Engineer: How does a helical binder grip a glycine-rich loop that offers little but backbone, when the helices beside it carry long, charged side chains? That is the problem at this site on ADP-ribose 1''-phosphate phosphatase from Mucoromycotina.

The target sequence is: MSSIAERGLAHLKALYANEASHLNQEAIRKLSSKVALSSQDITKLKVDAIVNAANNHLLGGGGVDGAIHRAAGPQLVEECKPLGGCRDGDAKITKGYNLPSKHVIHTVGPRSEKKEVLTSCYQRCLEVLTENGLRSIAFPCVATGVFGYDKERGANVALGTVRQFLENNPQQIDKVIFCLFNVKDKAIYQELLPVYFPGSDISL

The starting design, a 70-residue minibinder, is: MEKEIELAEKKLLKLLKNAKTSEEIDALYPILDIVMDFYFEKSKTDPKYTKKLQKLAKKFYSRAYEINNQ

This is the structural model for those sequences.
């Protein structure tokens, strides 16, 4: 087992704090079938919602935020205007406009390494998804780019949060995709995905 | 600082108007981010900056969309 996988297993065990998951192998395999990795451009994915790694004003920026706004067109920023921004760790939903996805869920990651805030980003995106009756979602790597969150620790937060949400809401979500761009993120997620989702397909 | 930001916006809009490729649009994000962050902070106390912020965002993403669909 690699050092990444060992630390991932430790993180997963800590999430369950002296209690093992009571899910049988069939239930675990069913959860694992819902999760996938993708190296596709997130703006090309046909899912119910893609997640935007936004900033506090919600009016666009560089990175994936710029790619999403560029692909969606100017009506996206028009819907974002009345939302009045978004605090760190929260999420807000808009239409997808010219994107193949039906919606965009905008979340704002922490500008320093704050595990609770990053956890809240993933949790709030999943809550907003299900509150809107939506069943599929694609995540970029939130906060691990220019915001400077450690890539491996950020991946553990993402995978751990999604694992717990799917366990607690087994009938609400059909698909969660992690969109990966750089080589480091790909390697980290390929090592960690089998830890959190045994039997999952790690191919990109 | 406000004078320098206004000059940066003026340069940004000129470069935006002349951009022909998605790569040229992508190169403008650092300048866009600096100007937008400044106007967002000012908008907390002066509502004229809310309009400046929103107008700039619409100009930028309207043009970016046009180029993306070439």
């Amino acid at each position: 087992m690699s050092s990444i996988a060992e630390r991932g297993l430790a993180h997963l065990k800590a999430l369950y704090a002296n209690e093992a998951s009571h899910l049988n192998q069939e239930a675990i395999r069913k959860l694992s079938s819902k999760v996938a990795l993708s190296s596709q451009d997130i703006t090309k994915l046909k899912v119910d919602a893609i997640v935007n790694a936004a900033n506090n004003h919600l009016l666009g920026g560089g990175g994936v935020d710029g790619a999403i706004h560029r692909a969606a067109g100017p009506q996206l920023v028009e819907e974002c205007k009345p939302l009045g921004g978004c605090r760190d760790g929260d999420a807000k939903i808009t239409k997808g406009y010219n994107l193949p996805s039906k919606h965009v869920i905008h979340t704002v990651g922490p500008r320093s390494e704050k595990k609770e805030v990053l956890t809240s980003c993933y949790q709030r995106c999943l809550e907003v998804l299900t509150e809107n009756g939506l069943r599929s979602i694609a995540f970029p790597c939130v906060a691990t780019g220019v915001f400077g969150y450690d890539k491996e620790r950020g991946a553990n937060v993402a995978l751990g949060t999604v694992r717990q949400f799917l366990e607690n809401n087994p009938q609400q979500i059909d698909k969660v995709i992690f969109c990966l761009f750089n080589v480091k993120d790909k390697a980290i997620y390929q090592e960690l995905l089998p830890v959190y989702f045994p039997g999952s397909d790690i191919s990109l | 600082m406000e004078k320098e930001i206004e000059l940066a916006e003026k340069k940004l809009l000129k470069l935006l108007k002349n951009a022909k490729t998605s790569e040229e649009i992508d190169a403008l994000y650092p300048i866009l981010d600096i100007v937008m962050d400044f106007y967002f902070e000012k908008s907390k106390t002066d509502p004229k900056y809310t309009k400046k912020l929103q107008k700039l965002a619409k100009k930028f993403y309207s043009r970016a969309y046009e180029i993306n669909n070439q």

Analyst: The binder meets the site with its second and third helices. Every structure and outcome here is computed, not measured. Each candidate is built on the running best and compared with it, beginning with the starting design.

Engineer: Binder Gln54, in helix 3, rests against target Lys81. What's the verdict on Gln54→Trp?

Analyst: Neutral. Predicted binding is about the same, so the edit is dropped. Tryptophan still lies against Lys81. Among other shifts, binder Asp33 loses its contacts with the glycine loop and binder Tyr61 reaches target Val77, so gains and losses may cancel.

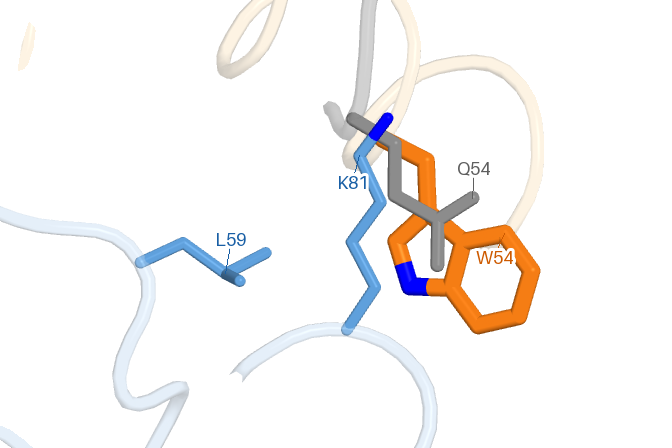
Gln54→Trp beside target Leu59 and Lys81, with the old side chain gray, the new one orange and target residues blue. These views use one predicted model apiece and draw its polar contacts as dashes; the text follows the consensus of the predictions, so the two can differ.

Engineer: Binder Lys58, in helix 3, packs against target Glu78 and forms a salt bridge with it. Is Lys58→His an upgrade or a downgrade?

Analyst: Neither; a sideways move in the predictions, and lysine stays. Histidine hydrogen-bonds to Glu78, which may make up for the lost charge pair.

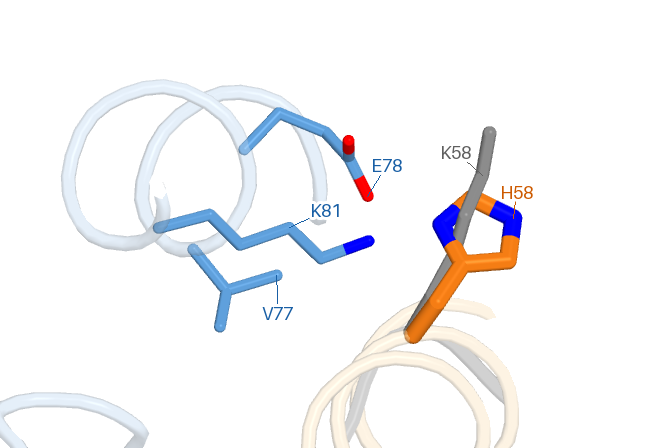
Lys58→His with target Val77, Glu78 and Lys81.

Engineer: In helix 2, binder Phe40 lies against target Asn56 and His57. How does Phe40→Thr look for binding?

Analyst: Poor; predicted binding deteriorates, so Phe40 stays. No reliable bound arrangement emerges. A short, branched side chain may suit this loop less well, though there are no contacts to confirm that.

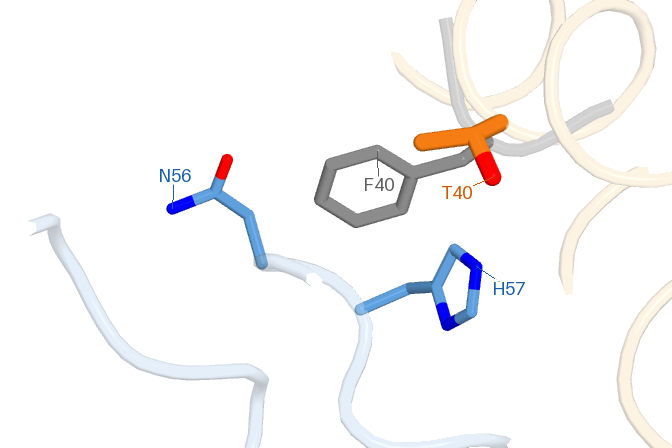
Phe40→Thr with target Asn56 and His57.

Engineer: Binder Tyr65, in helix 3, covers target Ala72, Gly73, Pro74 and Asn98, and hydrogen-bonds to that asparagine. Would Tyr65→Leu together with Phe40→His help or hurt the interaction?

Analyst: Hurt, and badly, by prediction, so both are dropped. The binder cannot be placed with confidence. Two packing patches change at once, and neither edit can be blamed alone.

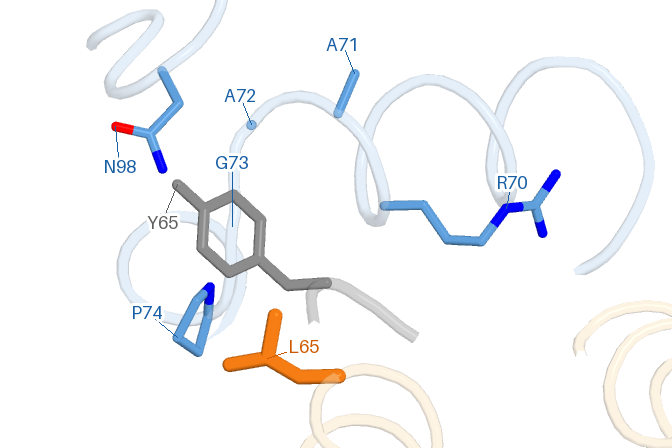
Tyr65→Leu with target Arg70 through Pro74 and Asn98.

Engineer: At that same tyrosine, what's the verdict on Tyr65→Phe?

Analyst: Neutral. Modelled binding is essentially unchanged, and tyrosine stays. Phenylalanine covers the same residues without the hydrogen bond, and binder Lys58 loses its salt bridge. The ring probably matters more than the hydroxyl.

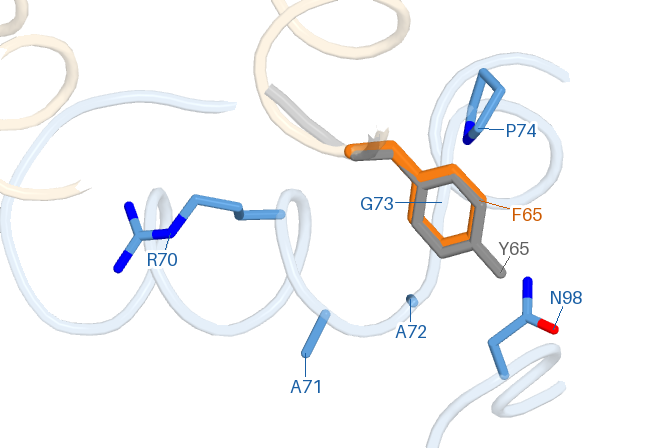
Tyr65→Phe with target Arg70 through Pro74 and Asn98.

Engineer: Binder Asp26, in helix 2, forms a salt bridge with target Arg70, while binder Ser62, in helix 3, grazes target Pro74. Is Asp26→Glu with Ser62→Thr an upgrade or a downgrade?

Analyst: A predicted upgrade, and this candidate becomes the running best. Glu26 keeps the salt bridge and also lies against Arg70, while Thr62 makes fuller contact with Pro74. Each edit adds a carbon that plausibly closes a gap, but their contributions can't be separated.

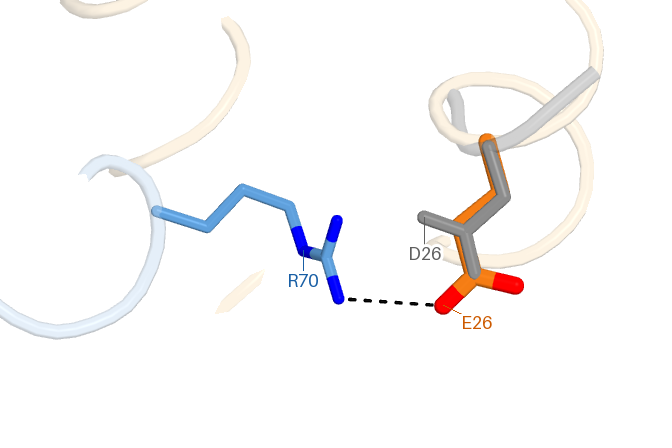
Asp26→Glu with target Arg70.

Engineer: Binder Met36, in helix 2, touches target His57 and Leu59. How does Met36→Leu look?

Analyst: Poor; computed binding weakens, so methionine stays. Leucine keeps His57 but loses Leu59. Both side chains are hydrophobic, which suggests that methionine's longer, flexible reach is what counts.

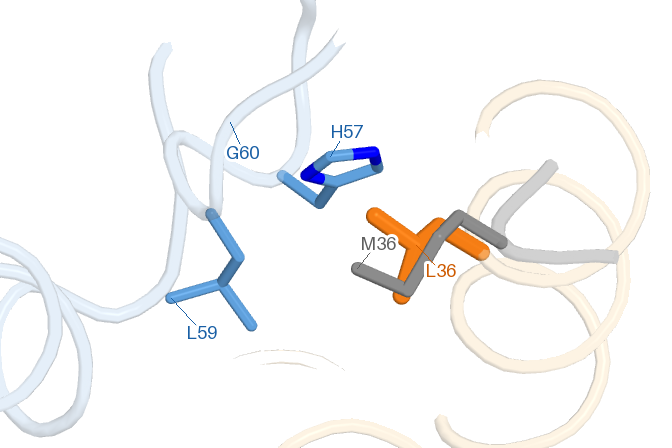
Met36→Leu with target His57, Leu59 and Gly60.

Engineer: Binder Asp33, in helix 2, contacts target Gly61 and hydrogen-bonds to the Gly62 backbone. Binder Leu53, in helix 3, sits against target Leu59. Would Asp33→Gly with Leu53→Glu help or hurt?

Analyst: Hurt, with a large predicted loss, and neither is kept. The model finds no dependable placement. Glycine may loosen the helix, and glutamate would put a charge beside a hydrophobic residue. Either or both could be responsible.

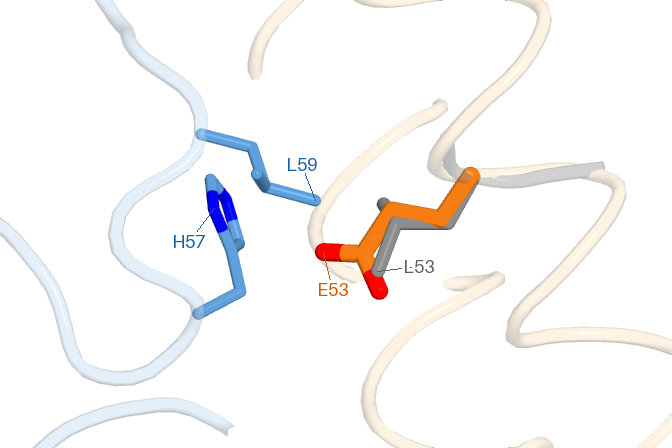
Leu53→Glu with target His57 and Leu59, the variant laid onto the earlier design's pose.

Engineer: Back at binder Met36, against target His57 and Leu59, what's the verdict on Met36→Arg?

Analyst: Unfavourable, with far weaker predicted binding, so it is dropped. The bound arrangement becomes uncertain. Arginine has length, but its charge probably suits Leu59 poorly. Taken with the leucine result, this suggests the position needs both reach and nonpolar character.

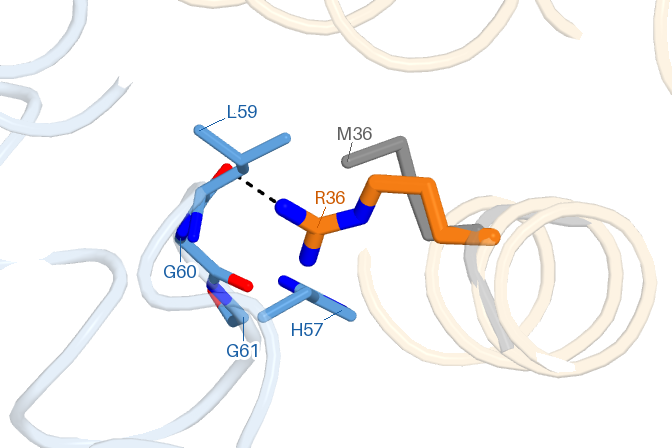
Met36→Arg with target His57, Leu59, Gly60 and Gly61.

Engineer: Binder Leu53 also leans on target Leu59. Is Leu53→Trp an upgrade or a downgrade?

Analyst: A large downgrade in the predictions, so leucine stays. No trustworthy complex emerges. The bulky indole may not fit where leucine does, so being hydrophobic seems not to be enough.

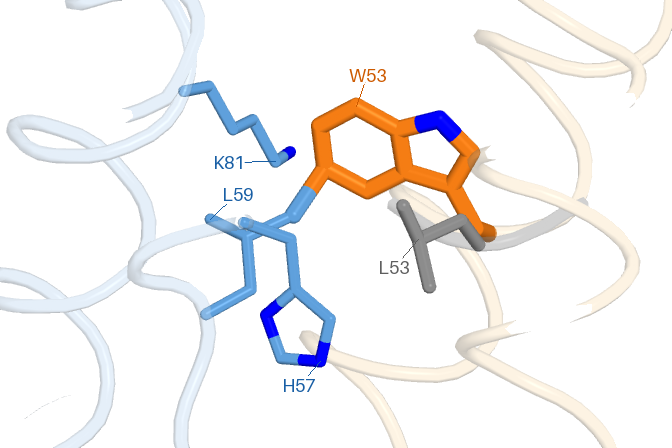
Leu53→Trp with target His57, Leu59 and Lys81.

Engineer: In helix 2, binder Tyr29 lies over target Gly61, Gly62 and Gly66, hydrogen-bonding to the Gly66 backbone and to Arg70. Binder Asp37 just brushes target His57. How does Tyr29→Gln with Asp37→Leu look?

Analyst: Poor; modelled binding deteriorates, and both are dropped. The binder sits differently, with Gln29 against target Arg111 and Leu37 making no consistent contact. Losing a flat ring over the glycines could contribute, but so could replacing the aspartate.

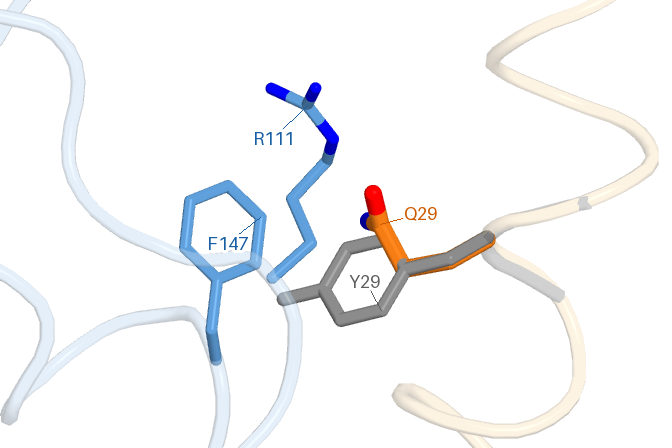
Tyr29→Gln with target Arg111 and Phe147, the old binder laid onto the new pose.

Engineer: Binder Lys58 still pairs with target Glu78. Would Lys58→Ser help or hurt?

Analyst: Help, according to the prediction, and Ser58 joins the running best. It hydrogen-bonds to both Glu78 and Lys81 of the target. A hydroxyl can donate and accept, so it may suit these opposite charges better than lysine or histidine, which engage only Glu78.

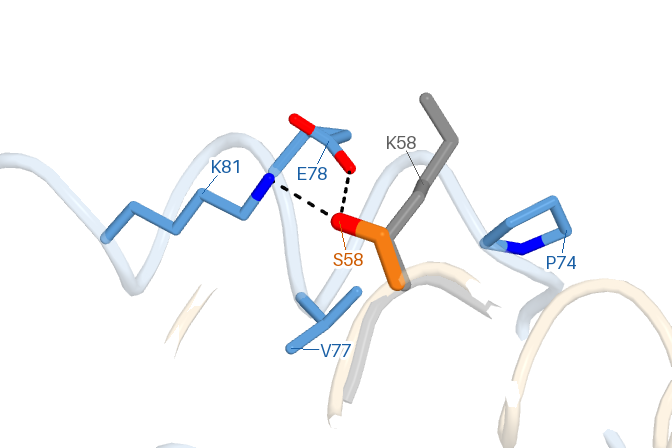
Lys58→Ser with target Pro74, Val77, Glu78 and Lys81.

Engineer: Binder Phe40 remains against target Asn56 and His57. What's the verdict on Phe40→Asn?

Analyst: Neutral. Expected binding hardly moves, and phenylalanine stays. Asparagine touches only His57, so a ring seems not to be essential. Its flat amide may fit where branched threonine does not, although the running best has changed between those comparisons.

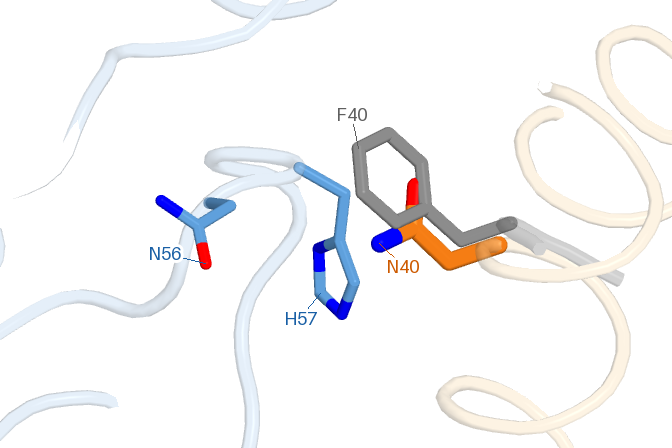
Phe40→Asn with target Asn56 and His57.

Engineer: Binder Tyr61, in helix 3, contacts target Gly60 and His69 and hydrogen-bonds to the backbone of target Gly61. Is Tyr61→Ile an upgrade or a downgrade?

Analyst: An upgrade in predicted binding, and it is carried forward. Ile61 nestles against target His69 and Val77. Binder Glu26 trades its packing against Arg70 for contact with target Gly62 and a hydrogen bond to the Gly63 backbone. Binder Phe40 gains target Gly85, while binder Tyr29 loses its Gly66 packing and Arg70 hydrogen bond. A compact hydrophobic side chain may fit the target's helices better and let the interface resettle.

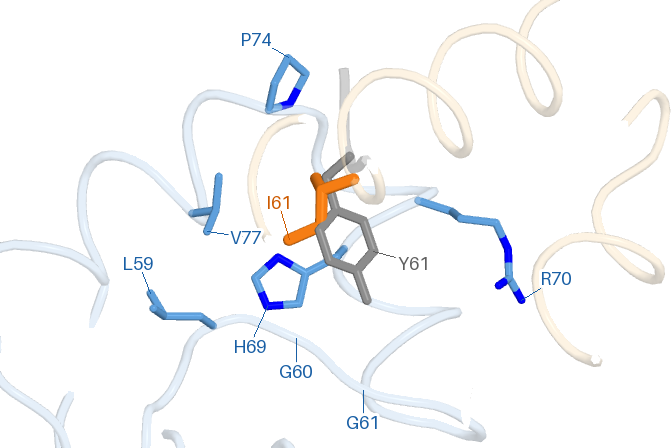
Tyr61→Ile with target Gly60, Gly61, His69, Val77 and their neighbours.

Engineer: Binder Thr50, in helix 3, has no lasting target contact, and Ile61 now touches His69 and Val77. How does Thr50→Val with Ile61→Tyr look?

Analyst: Poor; predicted binding falls, so neither is kept. Val50 makes no lasting contact either. Tyr61 resumes its earlier contacts, Glu26 leaves the glycine loop for Arg70, Tyr29 regains Gly66 and Phe40 loses Gly85. Since Tyr61→Ile alone is favourable, its reversal is the likely cause, though Val50 may play a part.

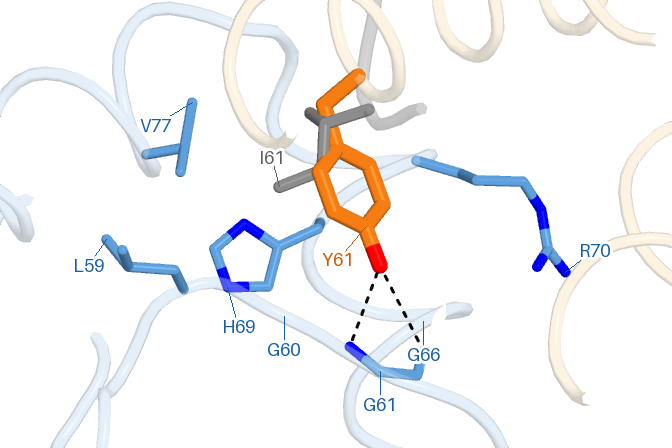
Ile61→Tyr with target Gly60, Gly61, His69, Val77 and their neighbours.

Engineer: In helix 2, binder Ser22 skims target Arg70, and binder Tyr29 covers target Gly61 and Gly62. Would Ser22→Asp with Tyr29→Ser help or hurt?

Analyst: Neither, really. Computed binding is similar, and the running best stands. Asp22 still only skims Arg70, Ser29 scarcely reaches the glycines, and Phe40 loses Gly85. The contacts don't explain why this costs so little. Tyr29 may be dispensable in this arrangement, or the new charge near Arg70 may compensate.

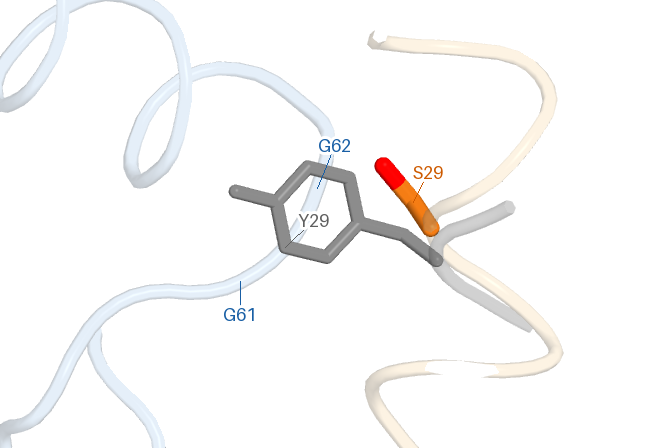
Tyr29→Ser with target Gly61 and Gly62.

Engineer: Which design is best overall?

Analyst: The one carrying Asp26→Glu, Lys58→Ser, Tyr61→Ile and Ser62→Thr. It is predicted to bind far better than the start, with a confidently modelled interface.

Its sequence is: MEKEIELAEKKLLKLLKNAKTSEEIEALYPILDIVMDFYFEKSKTDPKYTKKLQKLASKFITRAYEINNQ

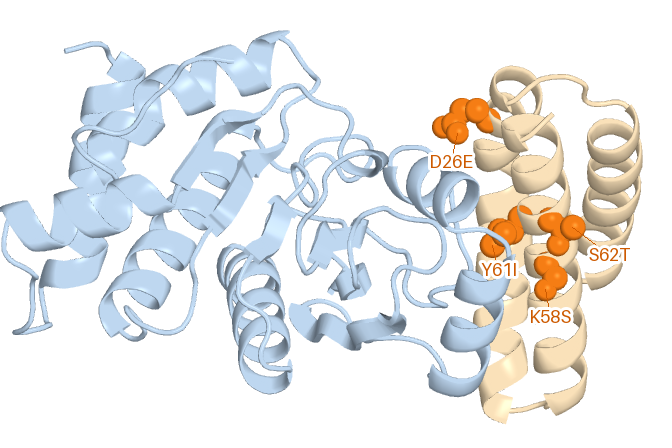
The whole final complex, with the target pale blue, the binder pale orange and side chains that differ from the start as orange spheres.

Engineer: So what does this target want from a binder?

Analyst: The predictions favour well-fitted nonpolar side chains around target His57 and Leu59: flexible methionine at binder position 36 and leucine at 53. Nearby, position 40 accepts phenylalanine or asparagine.

Against the target's helices, they favour compact isoleucine at 61 and a small hydroxyl at 58 that bridges Glu78 and Lys81. An aromatic ring at 65 covers target Gly73 and Pro74, with or without its hydroxyl, while binder Ala64 and Asn68 rest against target Arg70. Glu26 and Thr62 are favoured as a pair. Binder Glu26 and Tyr29 meet the glycine loop, though the case for needing that tyrosine is weak.

The predictions argue against leucine or arginine at 36, tryptophan's bulk at 53, threonine at 40 and a return to tyrosine at 61. Glycine at 33, glutamate at 53 and leucine at 65 are also suspect, but only on the evidence of paired edits.